# A nanobody against integration host factor subunit alpha

The surface covered by this nanobody ran from a short loop, along a helix with exposed hydrophobic side chains, to the edge of a beta strand. It belonged to integration host factor subunit alpha from Caulobacter vibrioides, part of a DNA-bending protein.

The target sequence was: MKGATLTRADLCEAVHEEVGLTRQDCAGLVERTLDLVAEALEQGETVKLSGFGVFQVRAKRARMGRNPKTGEPAEIEPRRVIGFRASQVMKARIDRALGG

The starting nanobody was: QVQLVESGGGLVQAGGSLRLSCAASGRIFEILVMAWFRQAPGKEREFVAAVLSNGGTSYADSVKGRFTISRDNAKNTVFLQMNSLKPEDTAVYYCAALLVLREGGTKIFEKYWGQGTQVTVSS

In silico complex, binder last:
């Protein structure tokens, strides 16, 4: 199935189906959870979702690249990226589902 | 480190009332959800009520109008006021919570369960 992407709306519906909360309250819970994750990452903190994985912010150092128009050296600005590492529980789940 | 401790269970006559408490102890950054579940002998554990950090509540159909969930954020405590109790409400009642903990430079999202408290409603 090409291009299938789980969306925030799909997650909210799944929560609604599993618990007796209204769709509005499920959306609020999902939103609050994502806000807490974002707030932590904005402060450079690590976020651990137990049994799922860990999100962390990593800095990439400035380095020299090349200007694509001139070929001359040009500095690539330092930047931050968000990394994710799956927990062993999550890796085992994936292995069972896909590896058999 | 983190514990959920239920209290307030006991024996009551049908039509009576009980108030359950569940206190969360430990260094907690935020409580996203607190909830009550129950399990009668020979049956599966079933949802009873939940309260979210935004104040939203949800109840199982079998308890609507009779049970009220509330929380005291200052004490990290959730309550279940159970009125008009029936013999079919007899069960072990479990507190559950989805917590956010702070441990150094890490926010940890984790689910916890209490040990349970017995509620017995006699006819």
């Amino acid at each position: 199935m090409k291009g299938a992407t789980l969306t925030r709306a799909d997650l909210c519906e799944a929560v609604h189906e599993e618990v007796g909360l209204t769709r509005q309250d499920c959306a609020g819970l999902v939103e609050r959870t994502l806000d807490l994750v974002a707030e932590a990452l904005e402060q450079g903190e690590t976020v651990k979702l137990s049994g799922f994985g860990v999100f962390q912010v990593r800095a990439k150092r400035a380095r020299m690249g090349r200007n694509p128009k001139t070929g001359e050296p040009a500095e690539i600005e330092p930047r931050r990226v968000i990394g994710f590492r799956a927990s062993q529980v999550m890796k085992a789940r994936i292995d069972r589902a896909l590896g058999g | 480190q983190v514990q959920l401790v239920e209290s307030g269970g006991g024996l009551v006559q049908a039509g009576g009332s009980l108030r359950l408490s569940c206190a969360a102890s430990g260094r907690i950054f935020e409580i996203l959800v607190m909830a009550w579940f129950r399990q009668a002998p020979g049956k599966e554990r079933e949802f009873v009520a939940a309260v979210l950090s935004n104040g939203g509540t949800s109840y199982a159909d079998s308890v609507k109008g009779r049970f009220t969930i509330s929380r005291d954020n200052a004490k990290n405590t959730v309550f279940l006021q159970m009125n008009s109790l029936k013999p079919e409400d007899t069960a072990v009642y479990y507190c559950a919570a989805l917590l956010v903990l702070r441990e150094g430079g890490t926010k940890i999202f984790e689910k916890y369960w209490g040990q349970g408290t017995q509620v017995t409603v006699s006819s």

Numbering ran sequentially along each chain, with no antibody scheme. At each step, a script made one or more swaps in the nanobody that was best so far, which we will call the parent. All structures and outcomes here were predictions, with no affinity measurements to support them.

## Serine 58 to glycine

Predicted affinity increased with this swap, and the variant became the parent. Ser58, in the binder's CDR2 loop, had rested against target Leu21. Glycine only grazed target Val19, Gly20 and Leu21, but the binder's framework residue Phe47 gained contact with Val19. Removing a side chain may have let the target loop settle closer.

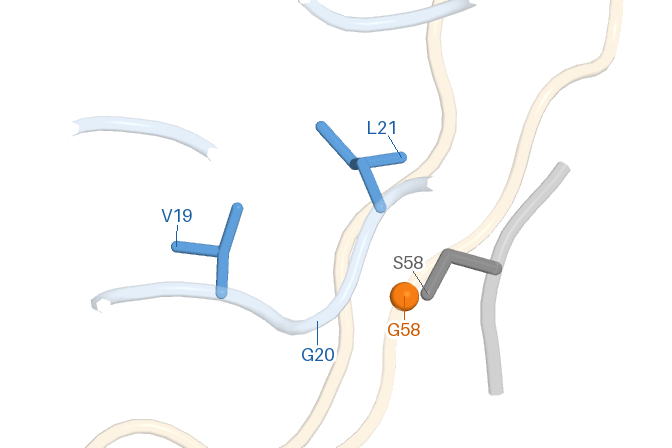
Serine 58 to glycine beside target Val19, Gly20 and Leu21, with the old side chain gray, the new residue orange and the target's residues blue. Throughout, dashed lines are the polar contacts of just the one model drawn; some don't hold up in repeat predictions, and the text doesn't count them.

## Valine 33 to glutamate and tyrosine 59 to isoleucine

This pair came out far behind in the prediction. In the parent, Val33 had leaned on target Leu29, and Tyr59 had shared a backbone hydrogen bond with target Val19. The variant could not be placed reliably. A charge beside leucine was a plausible cost, though the two swaps were not separated.

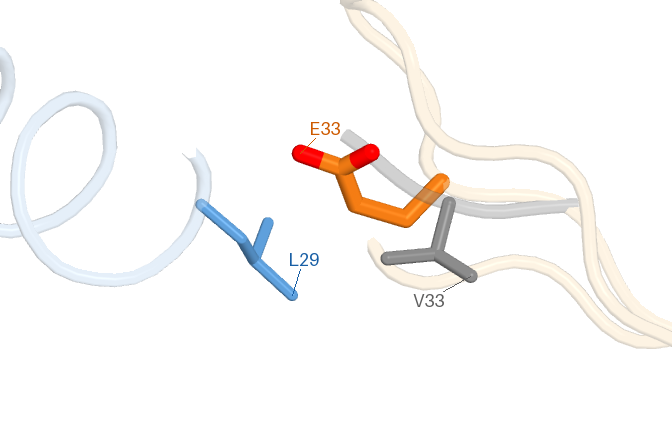
Valine 33 to glutamate near target Leu29, with the variant overlaid on the parent's pose.

## Leucine 32 to glutamine, glycine 58 to tyrosine, glycine 105 to lysine and threonine 106 to glutamate

Predicted affinity decreased sharply, and no dependable binding arrangement emerged. The parent's Leu32 had covered target Leu29 and Leu36, while Gly105 and Thr106 had held target Thr46 through a backbone hydrogen bond and packing, respectively. With all three binding loops altered, the blame could not be assigned.

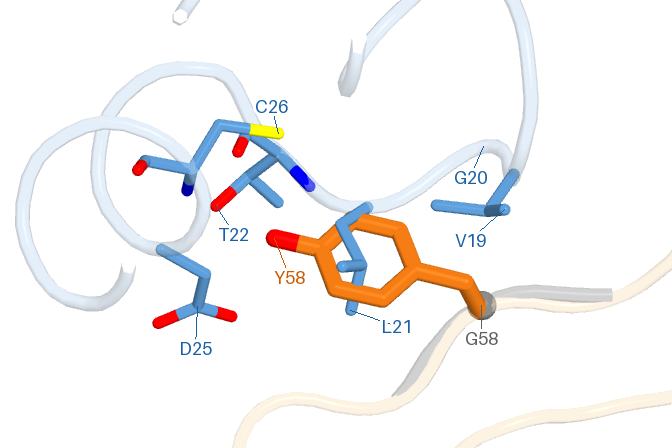
Glycine 58 to tyrosine, overlaid on the parent's pose, near target Val19, Gly20, Leu21 and Asp25.

## Leucine 52 to tyrosine, glycine 58 to glutamine, tyrosine 59 to serine and isoleucine 108 to phenylalanine

The result was far inferior by the score. Binder Leu52 had spanned target Leu21, Asp25 and Leu29, and Ile108 had lain against target Lys48. Larger side chains at 52 and 58 may have crowded the interface, but the variant's placement was too uncertain to tell.

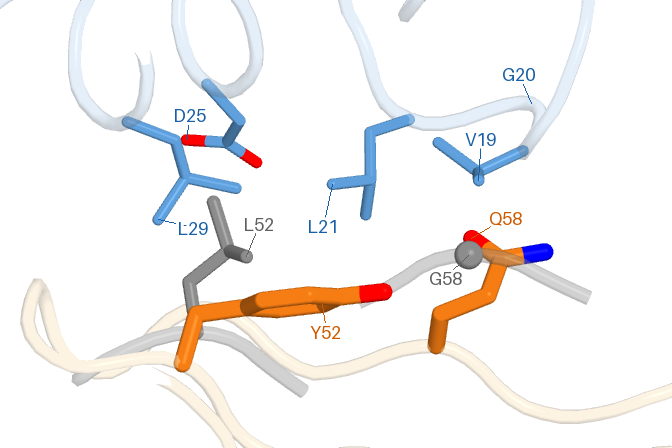
Leucine 52 to tyrosine and glycine 58 to glutamine near target Leu21, Asp25 and Leu29.

## Threonine 106 to asparagine

Here, predicted affinity decreased. The binder's threonine had packed against target Thr46, whereas asparagine made a hydrogen bond to it. Why might that be a poor trade? An exposed hydrogen bond competes with water, and threonine's branched side chain tends to suit an extended backbone alongside a strand.

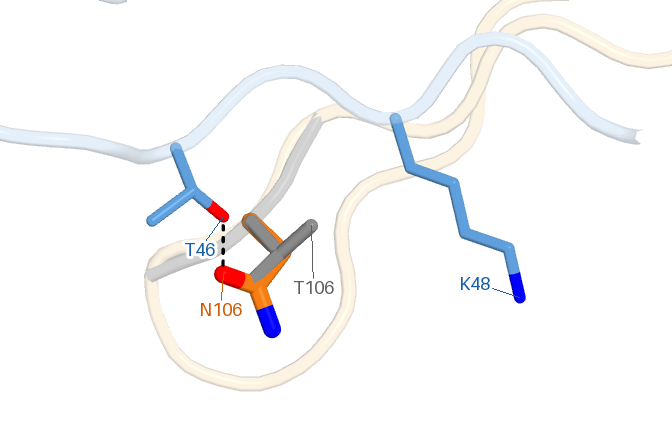
Threonine 106 to asparagine beside target Thr46 and Lys48.

## Leucine 52 to methionine and glycine 56 to glutamate

The prediction put this variant far behind the parent. Met52 still reached target Asp25 but gave up Leu21 and Leu29, and binder Val33 also lost Leu29. Meanwhile, Glu56 brought a negative charge close to Asp25. Lost hydrophobic contact and charge repulsion probably both contributed.

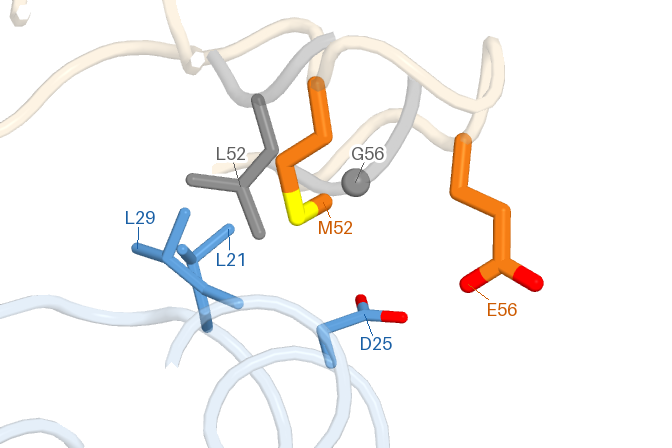
Leucine 52 to methionine and glycine 56 to glutamate with target Leu21, Asp25 and Leu29.

## Phenylalanine 29 to valine, threonine 57 to isoleucine, glycine 58 to valine and glycine 105 to threonine

These swaps brought a large decrease in predicted affinity. Binder position 29 lost its faint contact with target Leu36, and Ile57 brushed only target Asp25. Val58 pressed on target Leu21, while Thr105 kept the backbone bond to target Thr46. Such modest changes did not explain so large a drop.

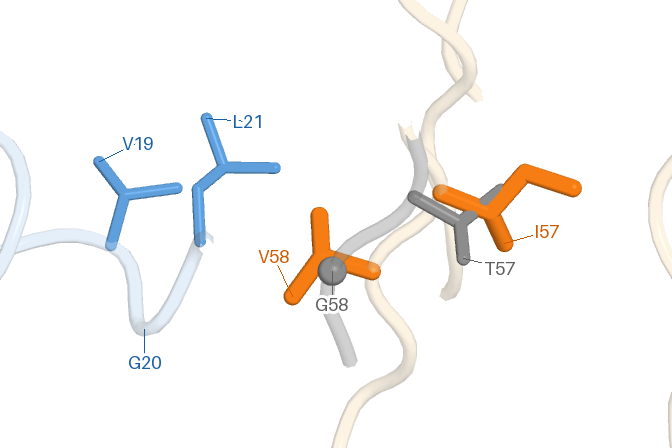
Glycine 58 to valine and threonine 57 to isoleucine beside target Val19, Gly20 and Leu21.

## Phenylalanine 29 to tryptophan and glycine 58 to alanine

By the score, this pair was inferior. The binder's Phe29 had skimmed target Leu36, but tryptophan found no lasting partner. Ala58 met target Gly20 and Leu21 more fully than glycine had. Even a methyl group may have been unwelcome there, although the tryptophan could equally have been responsible.

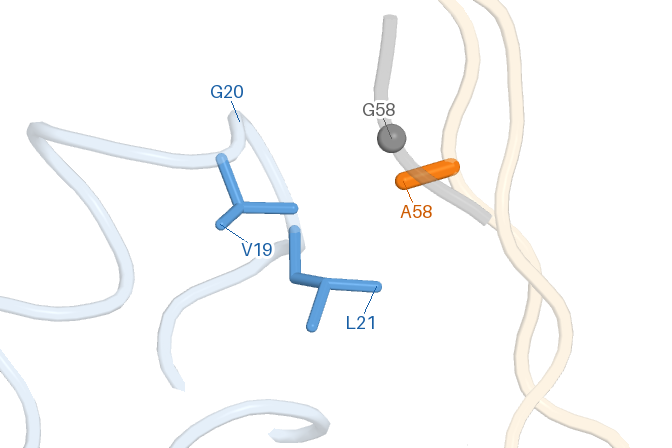
Glycine 58 to alanine next to target Val19, Gly20 and Leu21.

## Isoleucine 108 to tyrosine and phenylalanine 109 to leucine

Predicted affinity decreased steeply. Tyr108 lay against target Lys48, as isoleucine had. Phe109, however, had nestled among target Leu36, Val37, Val47 and Leu49, and leucine retained only Leu49 from that group. Binder Lys107 and Glu110 also lost their packing against target Ala40 and Ser50, respectively.

Notice that the backbone pairing with target Lys48 and Ser50 survived. This suggested that pairing alone was insufficient, and that the hollow between helix and strand needed the larger ring.

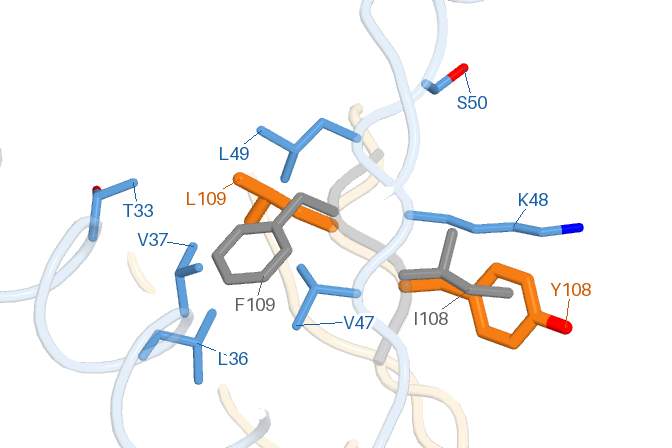
Phenylalanine 109 to leucine and isoleucine 108 to tyrosine among target Leu36, Val37, Val47, Lys48 and Leu49.

## Phenylalanine 29 to tryptophan, asparagine 54 to glutamine, arginine 102 to lysine and threonine 106 to leucine

This set came out behind in the prediction. Trp29 had no stable contact, Gln54 only brushed the helix, and Lys102 preserved the salt bridge to target Glu45. Leu106 reached target Leu36 and Ala40 and paired with the backbone of Thr46 and Lys48. In exchange, binder Leu32 lost Leu36, Lys107 lost Ala40, and Gly105 lost its bond to Thr46. CDR3 appeared to have slipped along the strand, displacing established contacts.

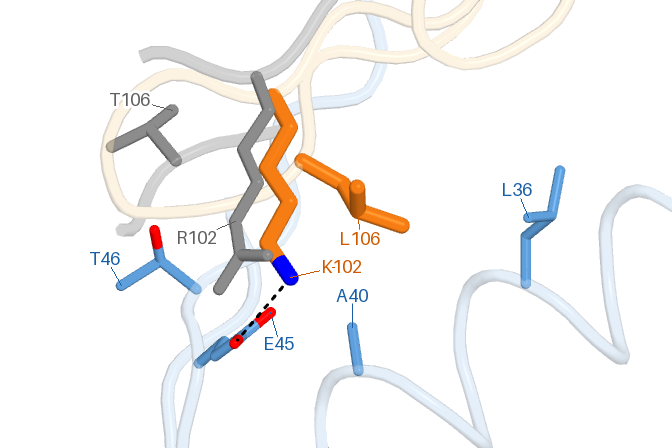
Threonine 106 to leucine and arginine 102 to lysine near target Leu36, Ala40, Glu45 and Thr46, with the parent overlaid on the new pose.

## Glycine 58 to tyrosine

On its own, this swap was far inferior by the score. Tyrosine packed against target Leu21 and Asp25, and both it and binder Asn54 formed hydrogen bonds to Asp25. Yet binder Phe47 lost target Val19, the contact that had arrived with glycine. Bulk at 58 seemed to hold the target loop off the framework, at a cost the added contacts did not repay.

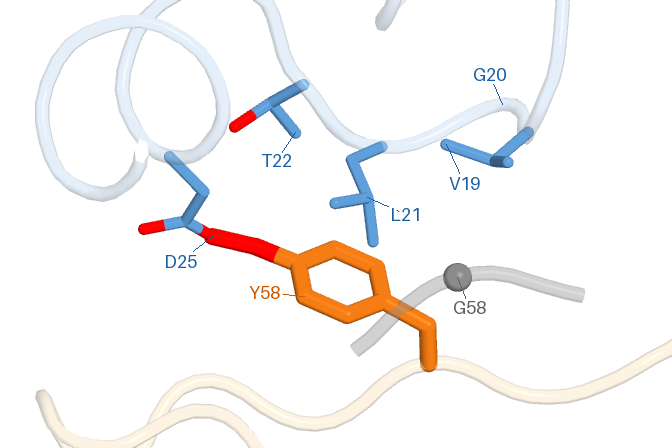
Glycine 58 to tyrosine with target Val19, Gly20, Leu21 and Asp25.

## Leucine 52 to phenylalanine

Predicted affinity decreased. The ring kept target Leu21 and Asp25 but missed Leu29, which methionine had also lost. All three side chains were hydrophobic, so leucine's advantage probably lay in its forked shape.

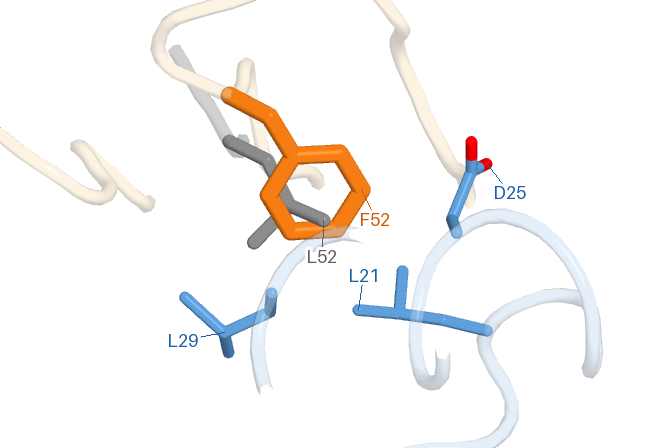
Leucine 52 to phenylalanine beside target Leu21, Asp25 and Leu29.

## Glutamate 30 to valine and serine 53 to glutamate

This pair came out ahead in the prediction and joined Gly58 in the new parent. The salt bridge to target Arg32 passed from binder Glu30 to Glu53, where serine had lacked a regular partner. Val30 now lay on target Leu36, although binder Arg102 lost its bridge to target Glu45. The swaps looked complementary, keeping Arg32 paired while offering Leu36 a hydrophobic neighbor, but neither was tried alone.

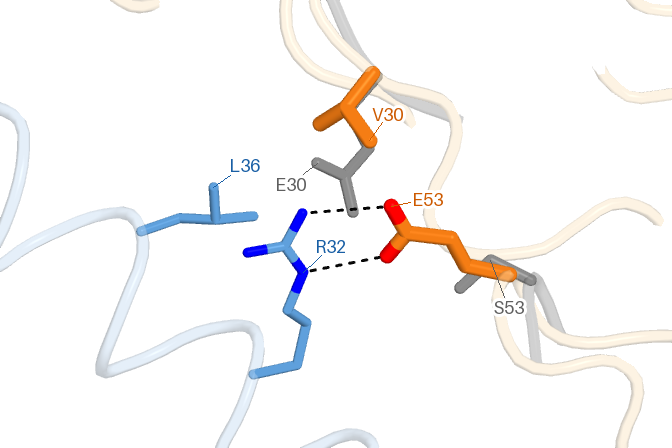
Glutamate 30 to valine and serine 53 to glutamate with target Arg32 and Leu36.

## Glycine 58 to arginine and tyrosine 59 to leucine

Against the new parent, this variant was inferior by the score. Arg58 leaned on target Leu21, and Leu59 gave up a light touch on target Gly20. Once again binder Phe47 parted from target Val19, consistent with a shortage of room at 58.

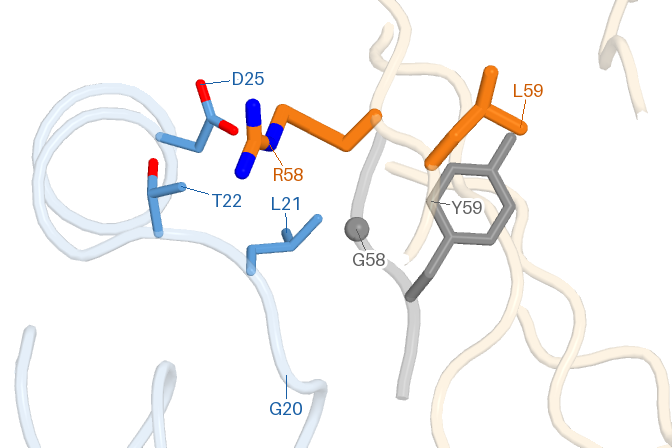
Glycine 58 to arginine and tyrosine 59 to leucine near target Gly20, Leu21, Thr22 and Asp25.

## Valine 30 to leucine, leucine 32 to phenylalanine, glycine 56 to aspartate and tyrosine 59 to isoleucine

Together, these decreased predicted affinity. Binder positions 30 and 59 kept their contacts, and Phe32 added target Arg32 and Thr33. However, binder Val33 lost target Leu29, and Phe109 lost target Thr33, so the new ring may have displaced its neighbors. Asp56 also sat near target Asp25, repeating the like-charge encounter we saw with glutamate.

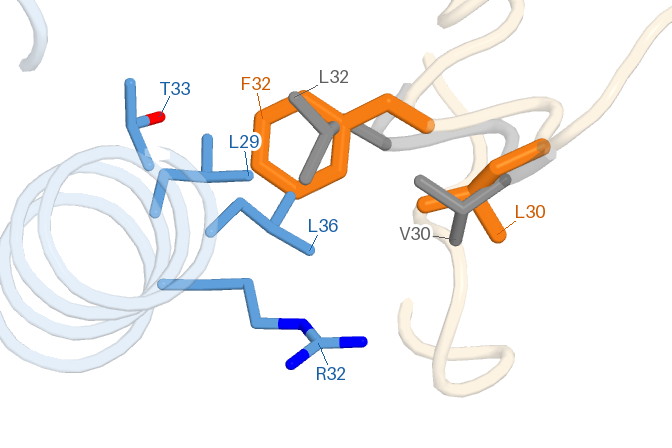
Leucine 32 to phenylalanine and valine 30 to leucine along target Leu29, Arg32, Thr33 and Leu36.

## Valine 33 to methionine, threonine 57 to tyrosine, lysine 107 to tryptophan and glutamate 110 to asparagine

Predicted affinity increased, and all four swaps were carried forward. Binder Lys107 had touched target Ala40 and formed a salt bridge with Glu45. Tryptophan spread across target Leu36, Glu39, Ala40 and Glu45, hydrogen-bonded to Glu45, and preserved the backbone pairing. Its broad ring with a single hydrogen-bond donor seemed well suited to this partly hydrophobic, partly acidic patch.

Met33 and Tyr57 made only glancing contacts, while Asn110 rested on target Ser50 in place of a hydrogen bond. Elsewhere, binder Leu32 gained target Arg32, Phe47 gained target Gly20, and Arg102 bonded to target Gln43. Tryptophan made the most visible change, but its contribution was not isolated.

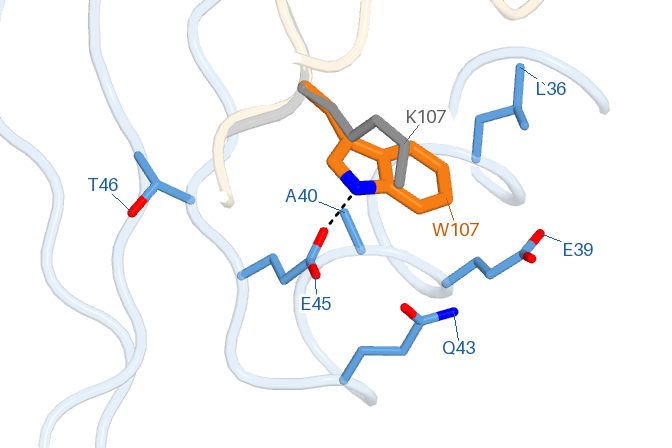
Lysine 107 to tryptophan among target Leu36, Glu39, Ala40, Gln43 and Glu45.

## Leucine 32 to tryptophan, arginine 102 to tyrosine, glycine 105 to glutamine and threonine 106 to leucine

This combination fell behind in the prediction. Trp32 reached the same residues as leucine, and Gln105 and Leu106 stayed with target Thr46. Tyr102 hydrogen-bonded to target Glu45 but lacked the salt bridge and the bond to target Gln43 that arginine made in this parent. Despite some new packing elsewhere, binder Val30, Leu52 and Trp107 lost target Leu36, Leu29 and Glu39, respectively. The added bulk may have shifted the overall fit.

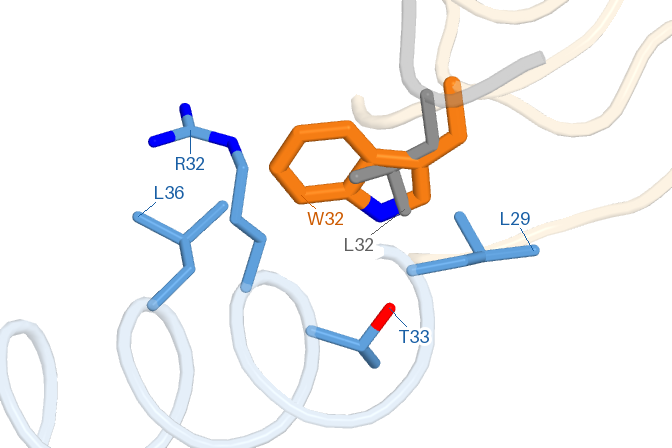
Leucine 32 to tryptophan beside target Leu29, Arg32, Thr33 and Leu36.

## The resulting design and what the target favored

The best design carried Val30, Met33, Glu53, Tyr57, Gly58, Trp107 and Asn110. It was far superior to the start by the score, and its interface was predicted with confidence.

Its sequence was: QVQLVESGGGLVQAGGSLRLSCAASGRIFVILMMAWFRQAPGKEREFVAAVLENGGYGYADSVKGRFTISRDNAKNTVFLQMNSLKPEDTAVYYCAALLVLREGGTWIFNKYWGQGTQVTVSS

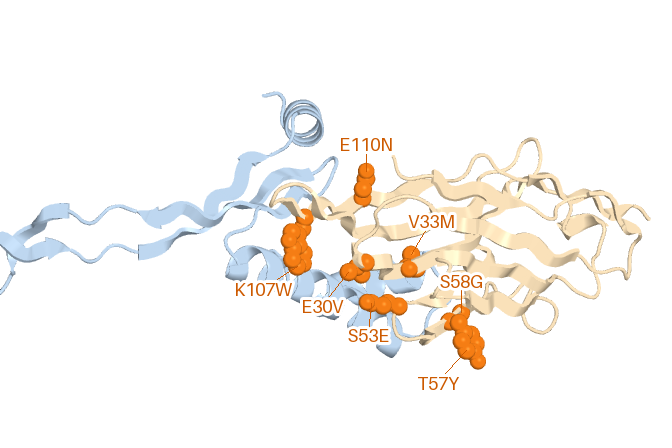
The whole final complex, with the target pale blue, the binder pale orange and side chains that differ from the start as orange spheres.

So what did this target want? The predictions favored a CDR3 whose backbone, at positions 105, 107 and 109, paired with target Thr46, Lys48 and Ser50. Along it, they favored threonine at 106, phenylalanine at 109 to fill the hydrophobic hollow, and, as part of a group of swaps, tryptophan at 107.

On the helix, they favored moderately sized hydrophobic side chains, with binder Val30, Leu32 and Leu52 covering target Leu29 and Leu36. Complementary charges stood nearby, with binder Glu53 facing target Arg32 and binder Arg102 facing target Glu45. At the target loop, they favored glycine at binder position 58, apparently leaving room for Phe47 to reach target Val19.

The predictions went against designs with a side chain at 58, an acid at 56 beside target Asp25, a charge at 33, a ring at 52 or a smaller residue at 109, though several of these appeared only alongside other swaps. Extra contacts seldom helped the prediction when they came at the expense of existing hydrophobic packing.